Engineer: The target is an HTH ArsR-type domain-containing protein from Pseudomonadota. The site spans a helical patch and neighboring strands and loops, and the binder is an antibody Fv.

Target sequence: MEDKYVIKALAALAQPNRLQIFRLLVVKGAEGLTPALIAEELGMPANTLSFHLKELMHADLISQERSGRMAFPQISRHFS

Starting Fv: VH: QVQLQQSGAELVKPGASVKLSCKASGYTFTDHDMNWVRQRPEQGLEWIGWIDPKDGETQYNEKFKGKATLTTDTSSSTAYMQLSRLTSEDSAVYFCARLGESYTYDYWGQGTLVTVSA VL: DIVMTQSPATLSVTPGDRVSLSCRASQSISYYLHWYQQKSHESPRLLIKYAKFLLSGIPSRFSGSGSGSDFTLSINSVEPEDVGVYYCQNYSNDRSTFGAGTKLELK

Co-folded model of the target and the binder:
Amino acid sequence: MEDKYVIKALAALAQPNRLQIFRLLVVKGAEGLTPALIAEELGMPANTLSFHLKELMHADLISQERSGRMAFPQISRHFS
Amino acid sequence: QVQLQQSGAELVKPGASVKLSCKASGYTFTDHDMNWVRQRPEQGLEWIGWIDPKDGETQYNEKFKGKATLTTDTSSSTAYMQLSRLTSEDSAVYFCARLGESYTYDYWGQGTLVTVSA
Amino acid sequence: DIVMTQSPATLSVTPGDRVSLSCRASQSISYYLHWYQQKSHESPRLLIKYAKFLLSGIPSRFSGSGSGSDFTLSINSVEPEDVGVYYCQNYSNDRSTFGAGTKLELK
């Protein structure tokens, strides 16, 4: 069970865009990065970013935090 | 083309009310909050409040509670602001502005001049 | 509530000058500081989002910097068409706050 969780996470990170997003969130995520700001920082199209954020969420690598109506992808507590 | 078209100038007496309109086109009206901003003569920008057209939720600057009332009509893609109990301090240009996905005001109406004069 | 303080209130310049406009927030707002330009008799226009990212179509002489509570808008060589008022703005906790503005004018 623990090995399957790790393998799922590694498979999700085996893609250049998802690895870039994950690294950015590790370094700066605690400051609160909206998807729009992530897209600007990485020079990534919004629809491409949206797809990869969903993949990272499905793998439980990131979760959605909120402040009012603003949403912030953040590293999942499992991995922090 | 995103466009916000505001209603024409208003000349009103103290104590009256006025209802300003902002007609949106070129995007899905219910996908973006509509904000309202006041600019008095030779003064800066003051945020009044926003309305979410999807469910009618609003947020107001405390300064404008009891003064401004925000509504929408989704069938006509139009946002409204009613200003009540007008005084000379309410004489200003009033803008509508769309809240974009970056939480910035990416499109603005042309402004509506309201003049309150006895 | 967050207070945005802009300085100077007015800046008189000669075309070609390098200028800097200051915006300070009363508490940290991270990178959530945006700049707008308003020319005479016009609606405001978004110039810079997230402190440093220029909107499409904005001349490269404009730049933004800062994070936390201290922010700067710079124009590296002022053109006559840059005359107007510049506002900083923050959106947080479902509320919006503008600075009082800096008026840029020609000598």
């Amino acid at each position: 069970m623990e090995d399957k969780y790790v393998i799922k996470a590694l498979a999700a990170l085996a893609q250049p865009n998802r690895l870039q997003i994950f690294r950015l969130l590790v370094v700066k995520g605690a400051e609160g990065l909206t998807p729009a700001l992530i897209a600007e920082e990485l020079g990534m199209p919004a629809n491409t970013l949206s797809f990869h954020l969903k993949e990272l969420m499905h793998a439980d690598l990131i979760s959605q935090e909120r402040s009012g109506r603003m949403a912030f992808p953040q590293i999942s507590r499992h991995f922090s | 083309q995103v466009q916000l078209q505001q209603s024409g100038a208003e000349l009103v007496k103290p104590g009256a009310s006025v209802k300003l309109s902002c007609k949106a086109s070129g995007y899905t009206f219910t996908d973006h909050d509509m904000n309202w901003v006041r600019q008095r003569p030779e003064q800066g920008l003051e945020w009044i409040g926003w309305i979410d057209p999807k469910d009618g939720e609003t947020q107001y600057n405390e300064k404008f509670k009891g003064k401004a009332t925000l509504t929408t009509d989704t069938s006509s893609s139009t946002a409204y602001m009613q200003l009540s109990r007008l005084t000379s301090e309410d004489s200003a240009v009033y803008f509508c502005a769309r809240l974009g996905e970056s939480y910035t005001y990416d499109y603005w109406g042309q402004g509506t001049l309201v003049t309150v004069s006895a | 509530d967050i207070v945005m303080t802009q300085s100077p209130a007015t800046l008189s310049v000669t075309p070609g000058d390098r200028v800097s406009l200051s915006c300070r927030a009363s508490q940290s707002i991270s990178y959530y500081l945006h700049w707008y330009q308003q020319k005479s008799h016009e609606s405001p226009r978004l110039l810079i989002k997230y402190a440093k990212f220029l909107l499409s179509g904005i001349p490269s002489r404009f730049s933004g910097s800062g994070s936390g509570s201290d922010f700067t808008l710079s124009i590296n060589s002022v053109e006559p068409e840059d005359v107007g008022v510049y506002y900083c703005q923050n959106y947080s906790n479902d509320r919006s706050t503008f600075g009082a503005g800096t008026k840029l004018e020609l000598k």

Analyst: All structures and binding outcomes here are computed predictions, not laboratory measurements. HC and LC mark the binder's heavy and light chains, each numbered sequentially. Initially, the LC covers the target's helical patch, including L37, E40 and E41, while the HC gathers around target R69.

Engineer: In the first trial, is LC Y31H predicted to make a stronger binder, a weaker one, or no change?

Analyst: Essentially no change is predicted. The CDR-L1 tyrosine hydrogen-bonds to target E31 and rests against L37. Histidine only grazes both, but LC S30 gains a hydrogen bond to the target E31 backbone, which may compensate. The starting design remains the template, meaning the best design so far.

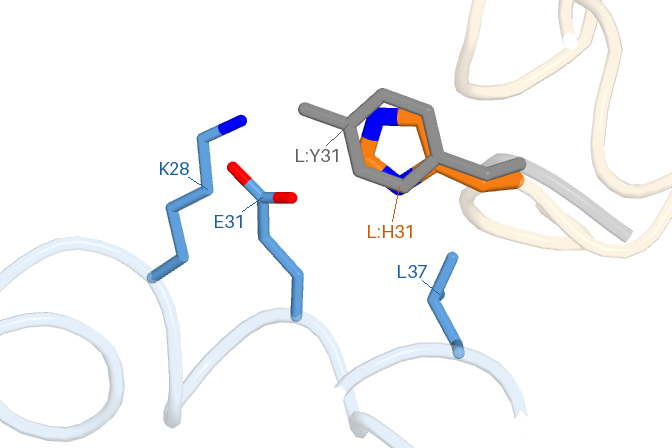
LC Y31H beside target K28, E31 and L37, with the old side chain gray, the new one orange and target residues blue. Here and below, any dashes link polar atoms that lie close in one sampled model; the description keeps to bonds found in a majority of the models.

Engineer: Assess whether HC S102Y/LC Y32F damages binding.

Analyst: It does; predicted binding suffers severely. HC S102 merely brushes target A36, whereas LC Y32 hydrogen-bonds to the backbone of target G32 and T34 and lies against L37 and M70. The variant has no reliable pose. Losing the tyrosine hydroxyl could be responsible, but so could the added HC bulk.

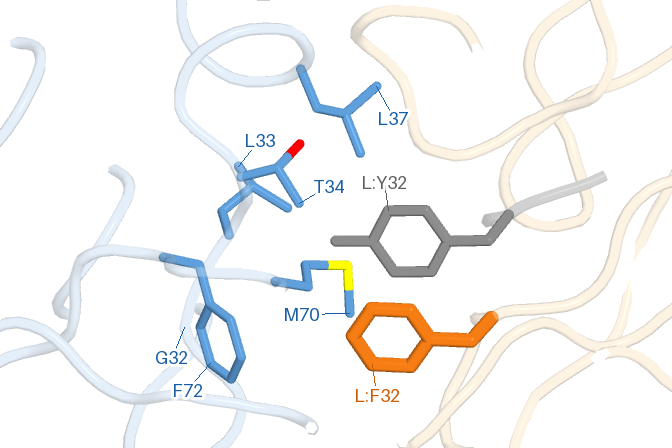
LC Y32F with target G32, T34, L37 and M70.

Engineer: Would HC D33I/LC Y32S/LC D94S outcompete the template?

Analyst: No, it is predicted to lose badly, and its placement is uncertain. The mutations remove the HC D33 salt bridge to target R69, the LC Y32 ring, and the LC aspartate lying against target G68 and R69. Their effects cannot be separated.

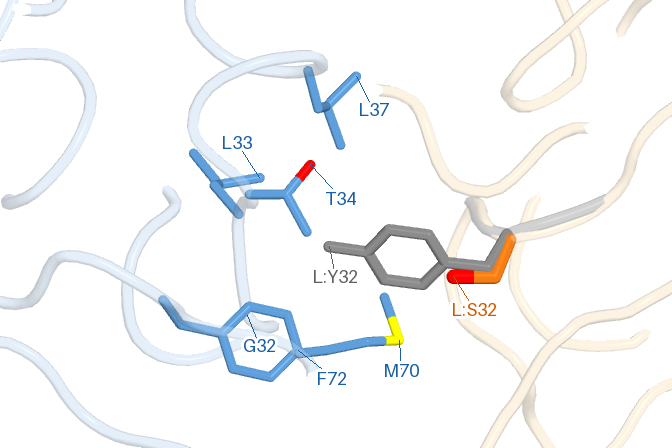
LC Y32S laid onto the template's pose, near target G32, T34, L37 and M70.

Engineer: Would one expect LC F53Y/Y91F/S96T to bind less well than the template?

Analyst: Yes, weaker binding is predicted. LC Y53 adds a hydrogen bond to target E41, LC F91 still meets target M70, and LC position 96 makes no lasting contact either way. However, LC Y32 loses its bond to target T34 and its contact with L37, and LC N93 releases target S67. These losses may outweigh the gains, which include new HC contacts with target R69.

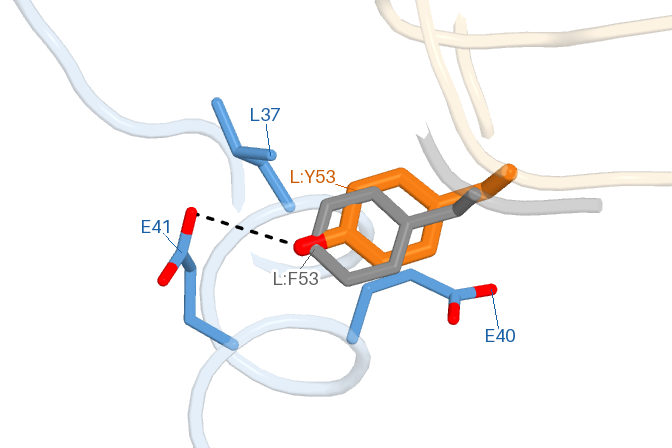
LC F53Y with target L37, E40 and E41.

Engineer: Sort HC E57D into a bin: stronger, weaker or unchanged.

Analyst: About unchanged, by prediction. The CDR-H2 glutamate hardly reaches target R69, and the shorter aspartate makes no consistent contact, so little seems at stake in this template.

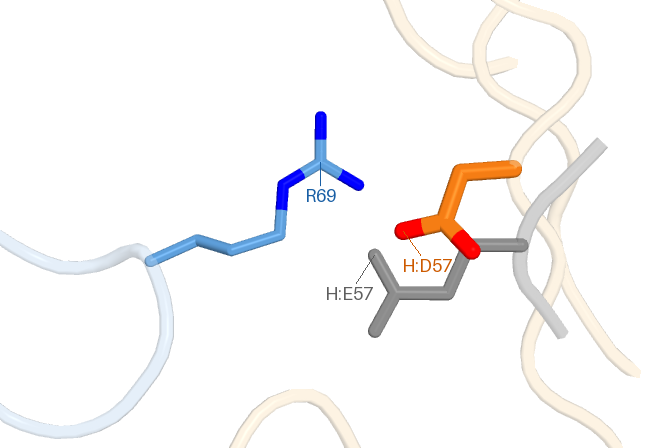
HC E57D with target R69.

Engineer: Does LC K49Y/Y50V damage binding?

Analyst: It does; modelled binding falls sharply. Framework residue LC K49 forms a salt bridge with target E40, while LC Y50 hydrogen-bonds to target T34 and covers A36 and L37. No dependable pose emerges for the variant. Losing the charge, the tyrosine's contacts or both could explain that.

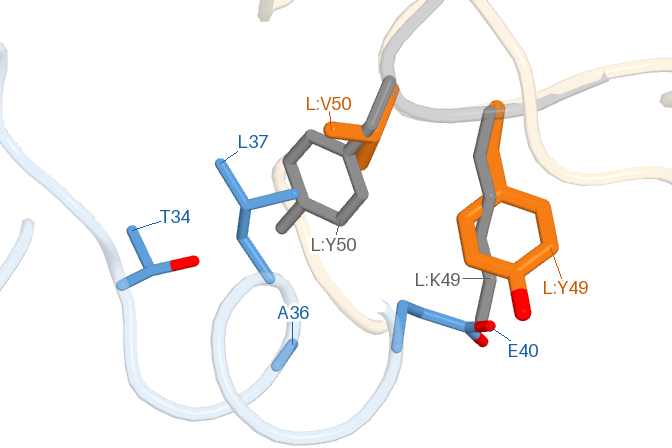
LC K49Y/Y50V laid onto the template's pose, near target T34, A36, L37 and E40.

Engineer: Would HC E101D/LC Y31F/LC Y32R beat the template to the target?

Analyst: No, it is expected to lose. HC position 101 skims target A36 either way. LC F31 lies against target E31, G32 and F72 without the former hydrogen bond, and LC R32 trades the tyrosine's backbone bonds and packing for contact with target F72. LC Y50 also loses its hydrogen bond to target T34. The new packing apparently cannot replace those polar anchors.

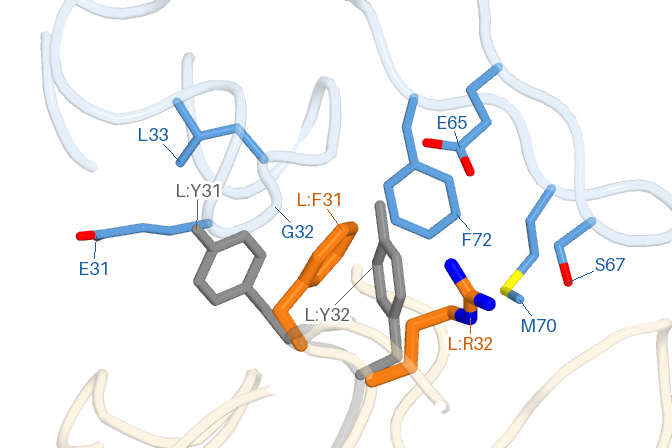
LC Y31F/Y32R near target E31, G32, M70 and F72, with the old binder laid onto the new pose.

Engineer: Should we expect HC D33Y/LC Y50H to bind less well?

Analyst: Yes, much weaker binding is expected, with no trustworthy pose. The HC mutation removes an acid paired with target R69, and the LC histidine may be too short to reproduce the tyrosine's bond to target T34. Either could matter.

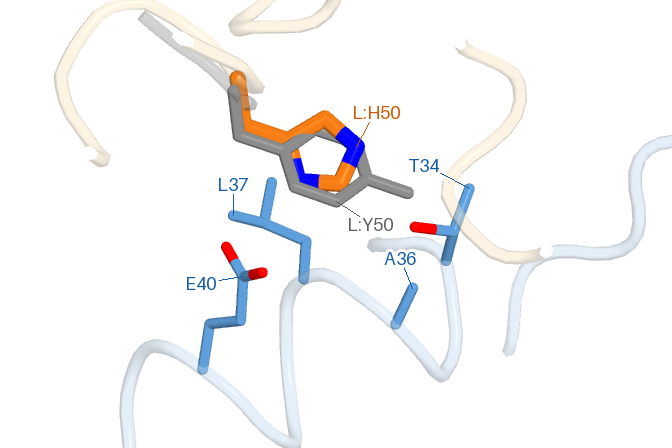
LC Y50H with target T34, A36, L37 and E40.

Engineer: Where does LC D94R fall: stronger, weaker or no change?

Analyst: Far weaker, in the prediction. The CDR-L3 aspartate sits against target G68 and R69 and hydrogen-bonds to the R69 backbone. The variant cannot be placed reliably. With these surrounding residues, arginine may bring positive charge too near target R69.

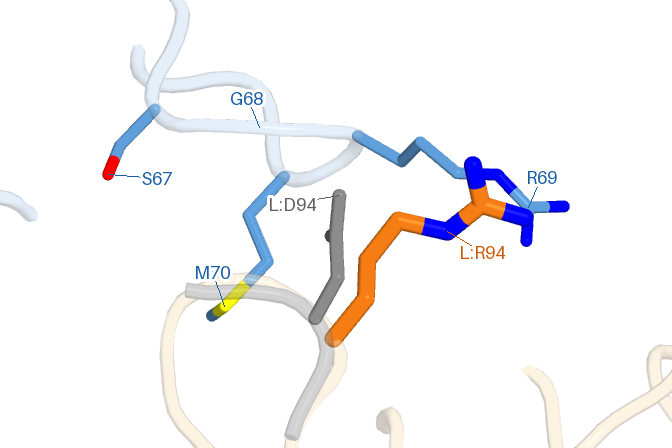
LC D94R laid onto the template's pose, near target S67, G68, R69 and M70.

Engineer: Assess whether LC Y31W/S92G/N93G harms binding.

Analyst: It doesn't; predicted binding improves, and this becomes the template. LC W31 gives up the hydrogen bond to target E31 but spreads over E31, L33 and L37. LC G92 just reaches target M70, where serine had no steady contact. LC G93 replaces asparagine's bond to target S67 with a backbone-to-backbone bond to R69. HC E57 gains a salt bridge to target R69, while LC D94 loses its hold on that loop. The broader ring and glycine's backbone freedom may both help, though neither is isolated.

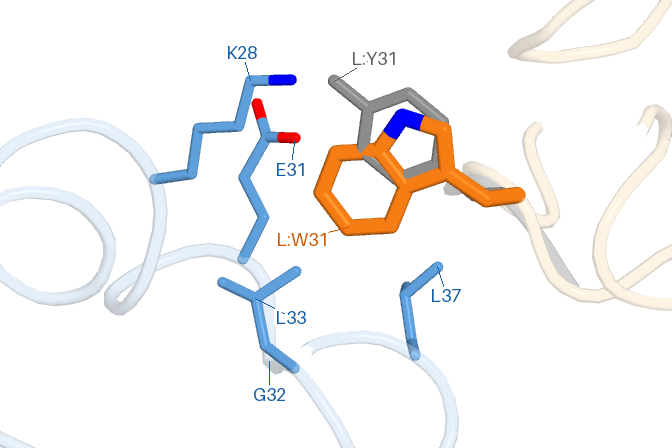
LC Y31W with target K28, E31, G32, L33 and L37.

Engineer: Would LC Y50F/F53Q outcompete this template?

Analyst: No, it is predicted to fall far behind, without a well-defined pose. Phenylalanine lacks the hydroxyl that LC Y50 offers target T34, and glutamine removes the ring lying along target E40 and E41. Both CDR-L2 mutations are plausible causes.

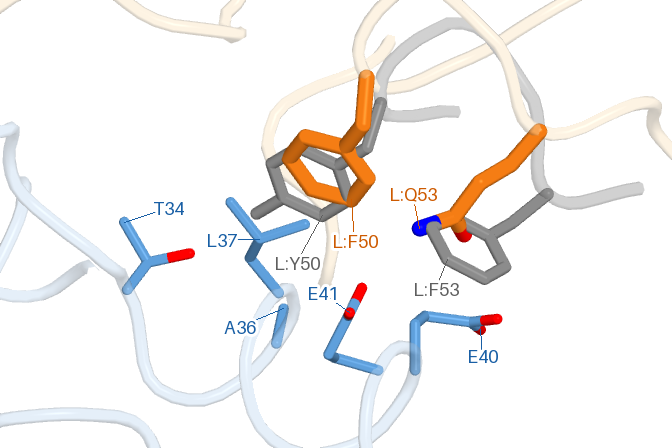
LC Y50F/F53Q with target T34, A36, L37, E40 and E41.

Engineer: Is LC F53N alone expected to bind less well than the template?

Analyst: Yes, weaker binding is predicted. Phenylalanine leans on target E40 and E41, whereas asparagine only skims L37 and E40. The bond from LC Y50 to target T34 also disappears, suggesting that the ring both covers the helix and steadies its neighbor.

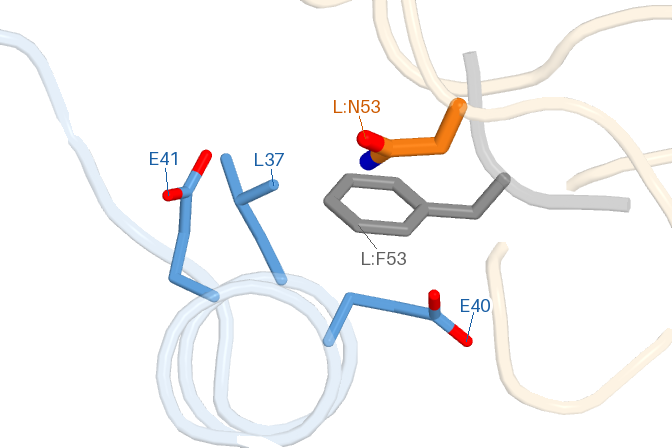
LC F53N with target L37, E40 and E41.

Engineer: Classify LC S30N/F53N/G93P as stronger, weaker or unchanged.

Analyst: Much weaker, as modelled, and its position on the target is unresolved. LC S30 has only a marginal contact with target E31, and LC F53N is already unfavorable alone. Proline stiffens CDR-L3 and lacks a backbone NH, so it may also disrupt the bond between LC G93 and target R69.

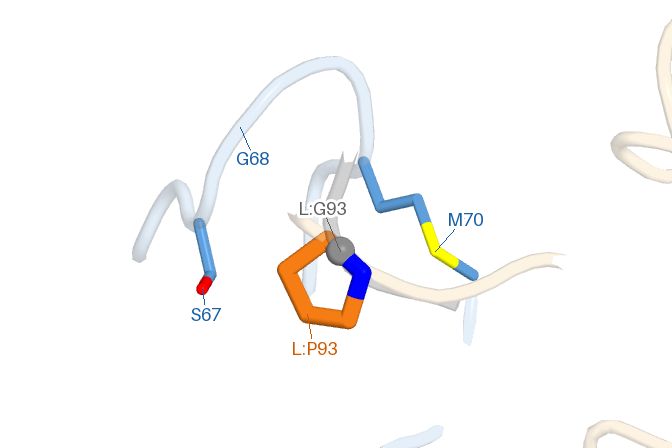
LC G93P with target S67, G68 and M70.

Engineer: Does HC W50D impair binding?

Analyst: It doesn't; computed binding improves, and the mutation joins the template. The CDR-H2 tryptophan rests against target R69, while aspartate forms a salt bridge with it. That arginine changes partners, losing salt bridges with HC D52 and E57 but gaining a bond from the HC E57 backbone and contact with HC Q59. LC W31 also reaches target K28. An acid's placement seems to matter more than simply having acids nearby.

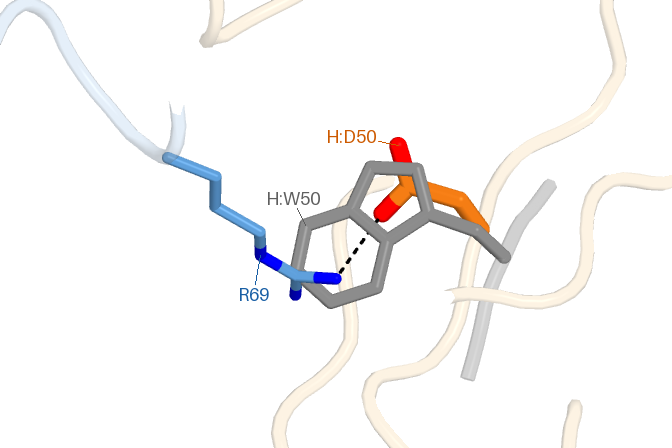
HC W50D with target R69.

Engineer: Would HC I51D/Q59S win in competition with the template?

Analyst: No, it is expected to lose. HC S59 replaces glutamine's packing against target R69 with a hydrogen bond, HC D51 loses isoleucine's faint contact there, and HC D50 gains some packing. These contacts don't explain the decline. Aspartate at a normally inward-facing hydrophobic position might unsettle CDR-H2.

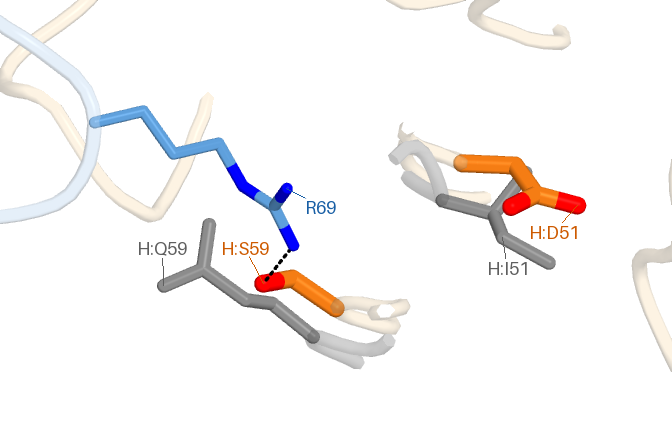
HC I51D/Q59S with target R69.

Engineer: Would one expect HC E57D/LC D94R to bind less well than the template?

Analyst: No, better binding is predicted, and both mutations are kept. HC D57 retains its backbone bond to target R69 and adds a salt bridge. LC D94 scarcely meets target G68, whereas arginine settles against S67 and G68. LC Y50 loses contact with target A36.

On the starting design, HC E57D alone is predicted to be neutral and LC D94R very harmful. The intervening mutations have loosened LC D94's contacts and rearranged the acids around target R69, which plausibly explains the difference. Neither mutation can take sole credit.

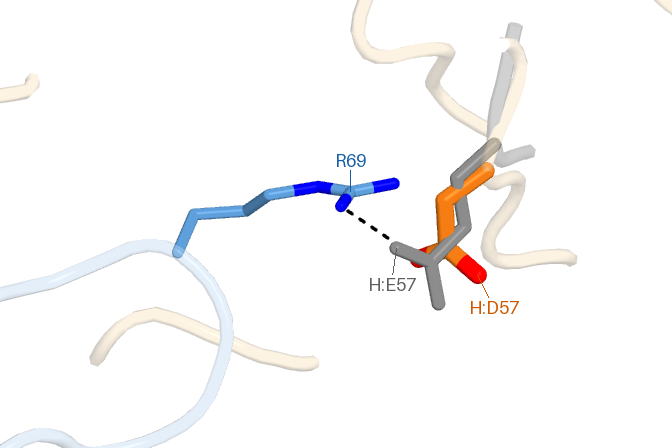
HC E57D with target R69.

Engineer: Which design is best overall?

Analyst: The one carrying HC W50D/E57D and LC Y31W/S92G/N93G/D94R. It is predicted to bind far better than the start, with a confidently modelled interface.

Final Fv: VH: QVQLQQSGAELVKPGASVKLSCKASGYTFTDHDMNWVRQRPEQGLEWIGDIDPKDGDTQYNEKFKGKATLTTDTSSSTAYMQLSRLTSEDSAVYFCARLGESYTYDYWGQGTLVTVSA VL: DIVMTQSPATLSVTPGDRVSLSCRASQSISWYLHWYQQKSHESPRLLIKYAKFLLSGIPSRFSGSGSGSDFTLSINSVEPEDVGVYYCQNYGGRRSTFGAGTKLELK

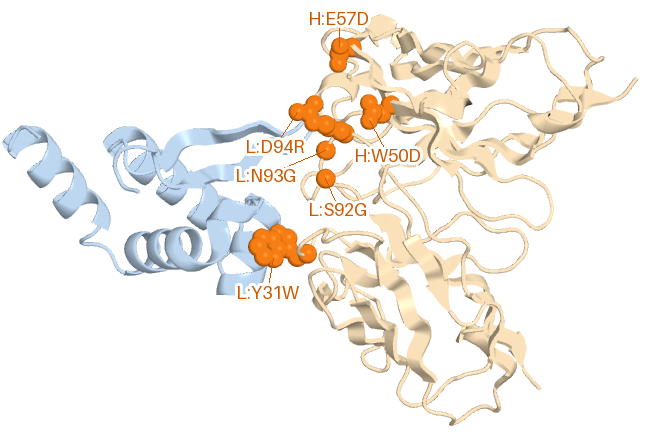
The whole final complex, with the target pale blue, the binder pale orange and side chains that differ from the start as orange spheres.

Engineer: What does this target want from a binder?

Analyst: The predictions favor short acidic side chains around target R69, supplied by HC D33, D50 and D57. They favor positive charge opposite the target's acidic helix, with LC K49 meeting E40 and LC K52 meeting E41.

Aromatic rings cover much of the remaining site. LC W31 spans target K28, E31, L33 and L37, and LC F53 lies along target L37, E40 and E41. HC Y103 and LC Y32 and Y91 surround target M70. Tyrosine appears to suit LC positions 32 and 50 because it also hydrogen-bonds, to the target G32 backbone and T34 respectively. In CDR-L3, the favored design uses LC G92 and G93 for backbone bonds to target S67 and R69.

The predictions argue against a small polar residue at LC 53. They also discourage replacing LC Y32, LC K49, LC Y50 or HC D33, and introducing proline at LC 93 or aspartate at HC 51, although that evidence comes only from combined mutations. Avoid LC R94 on its own in the starting design: it is favored only alongside the glycine-containing loop and the rearranged HC acids.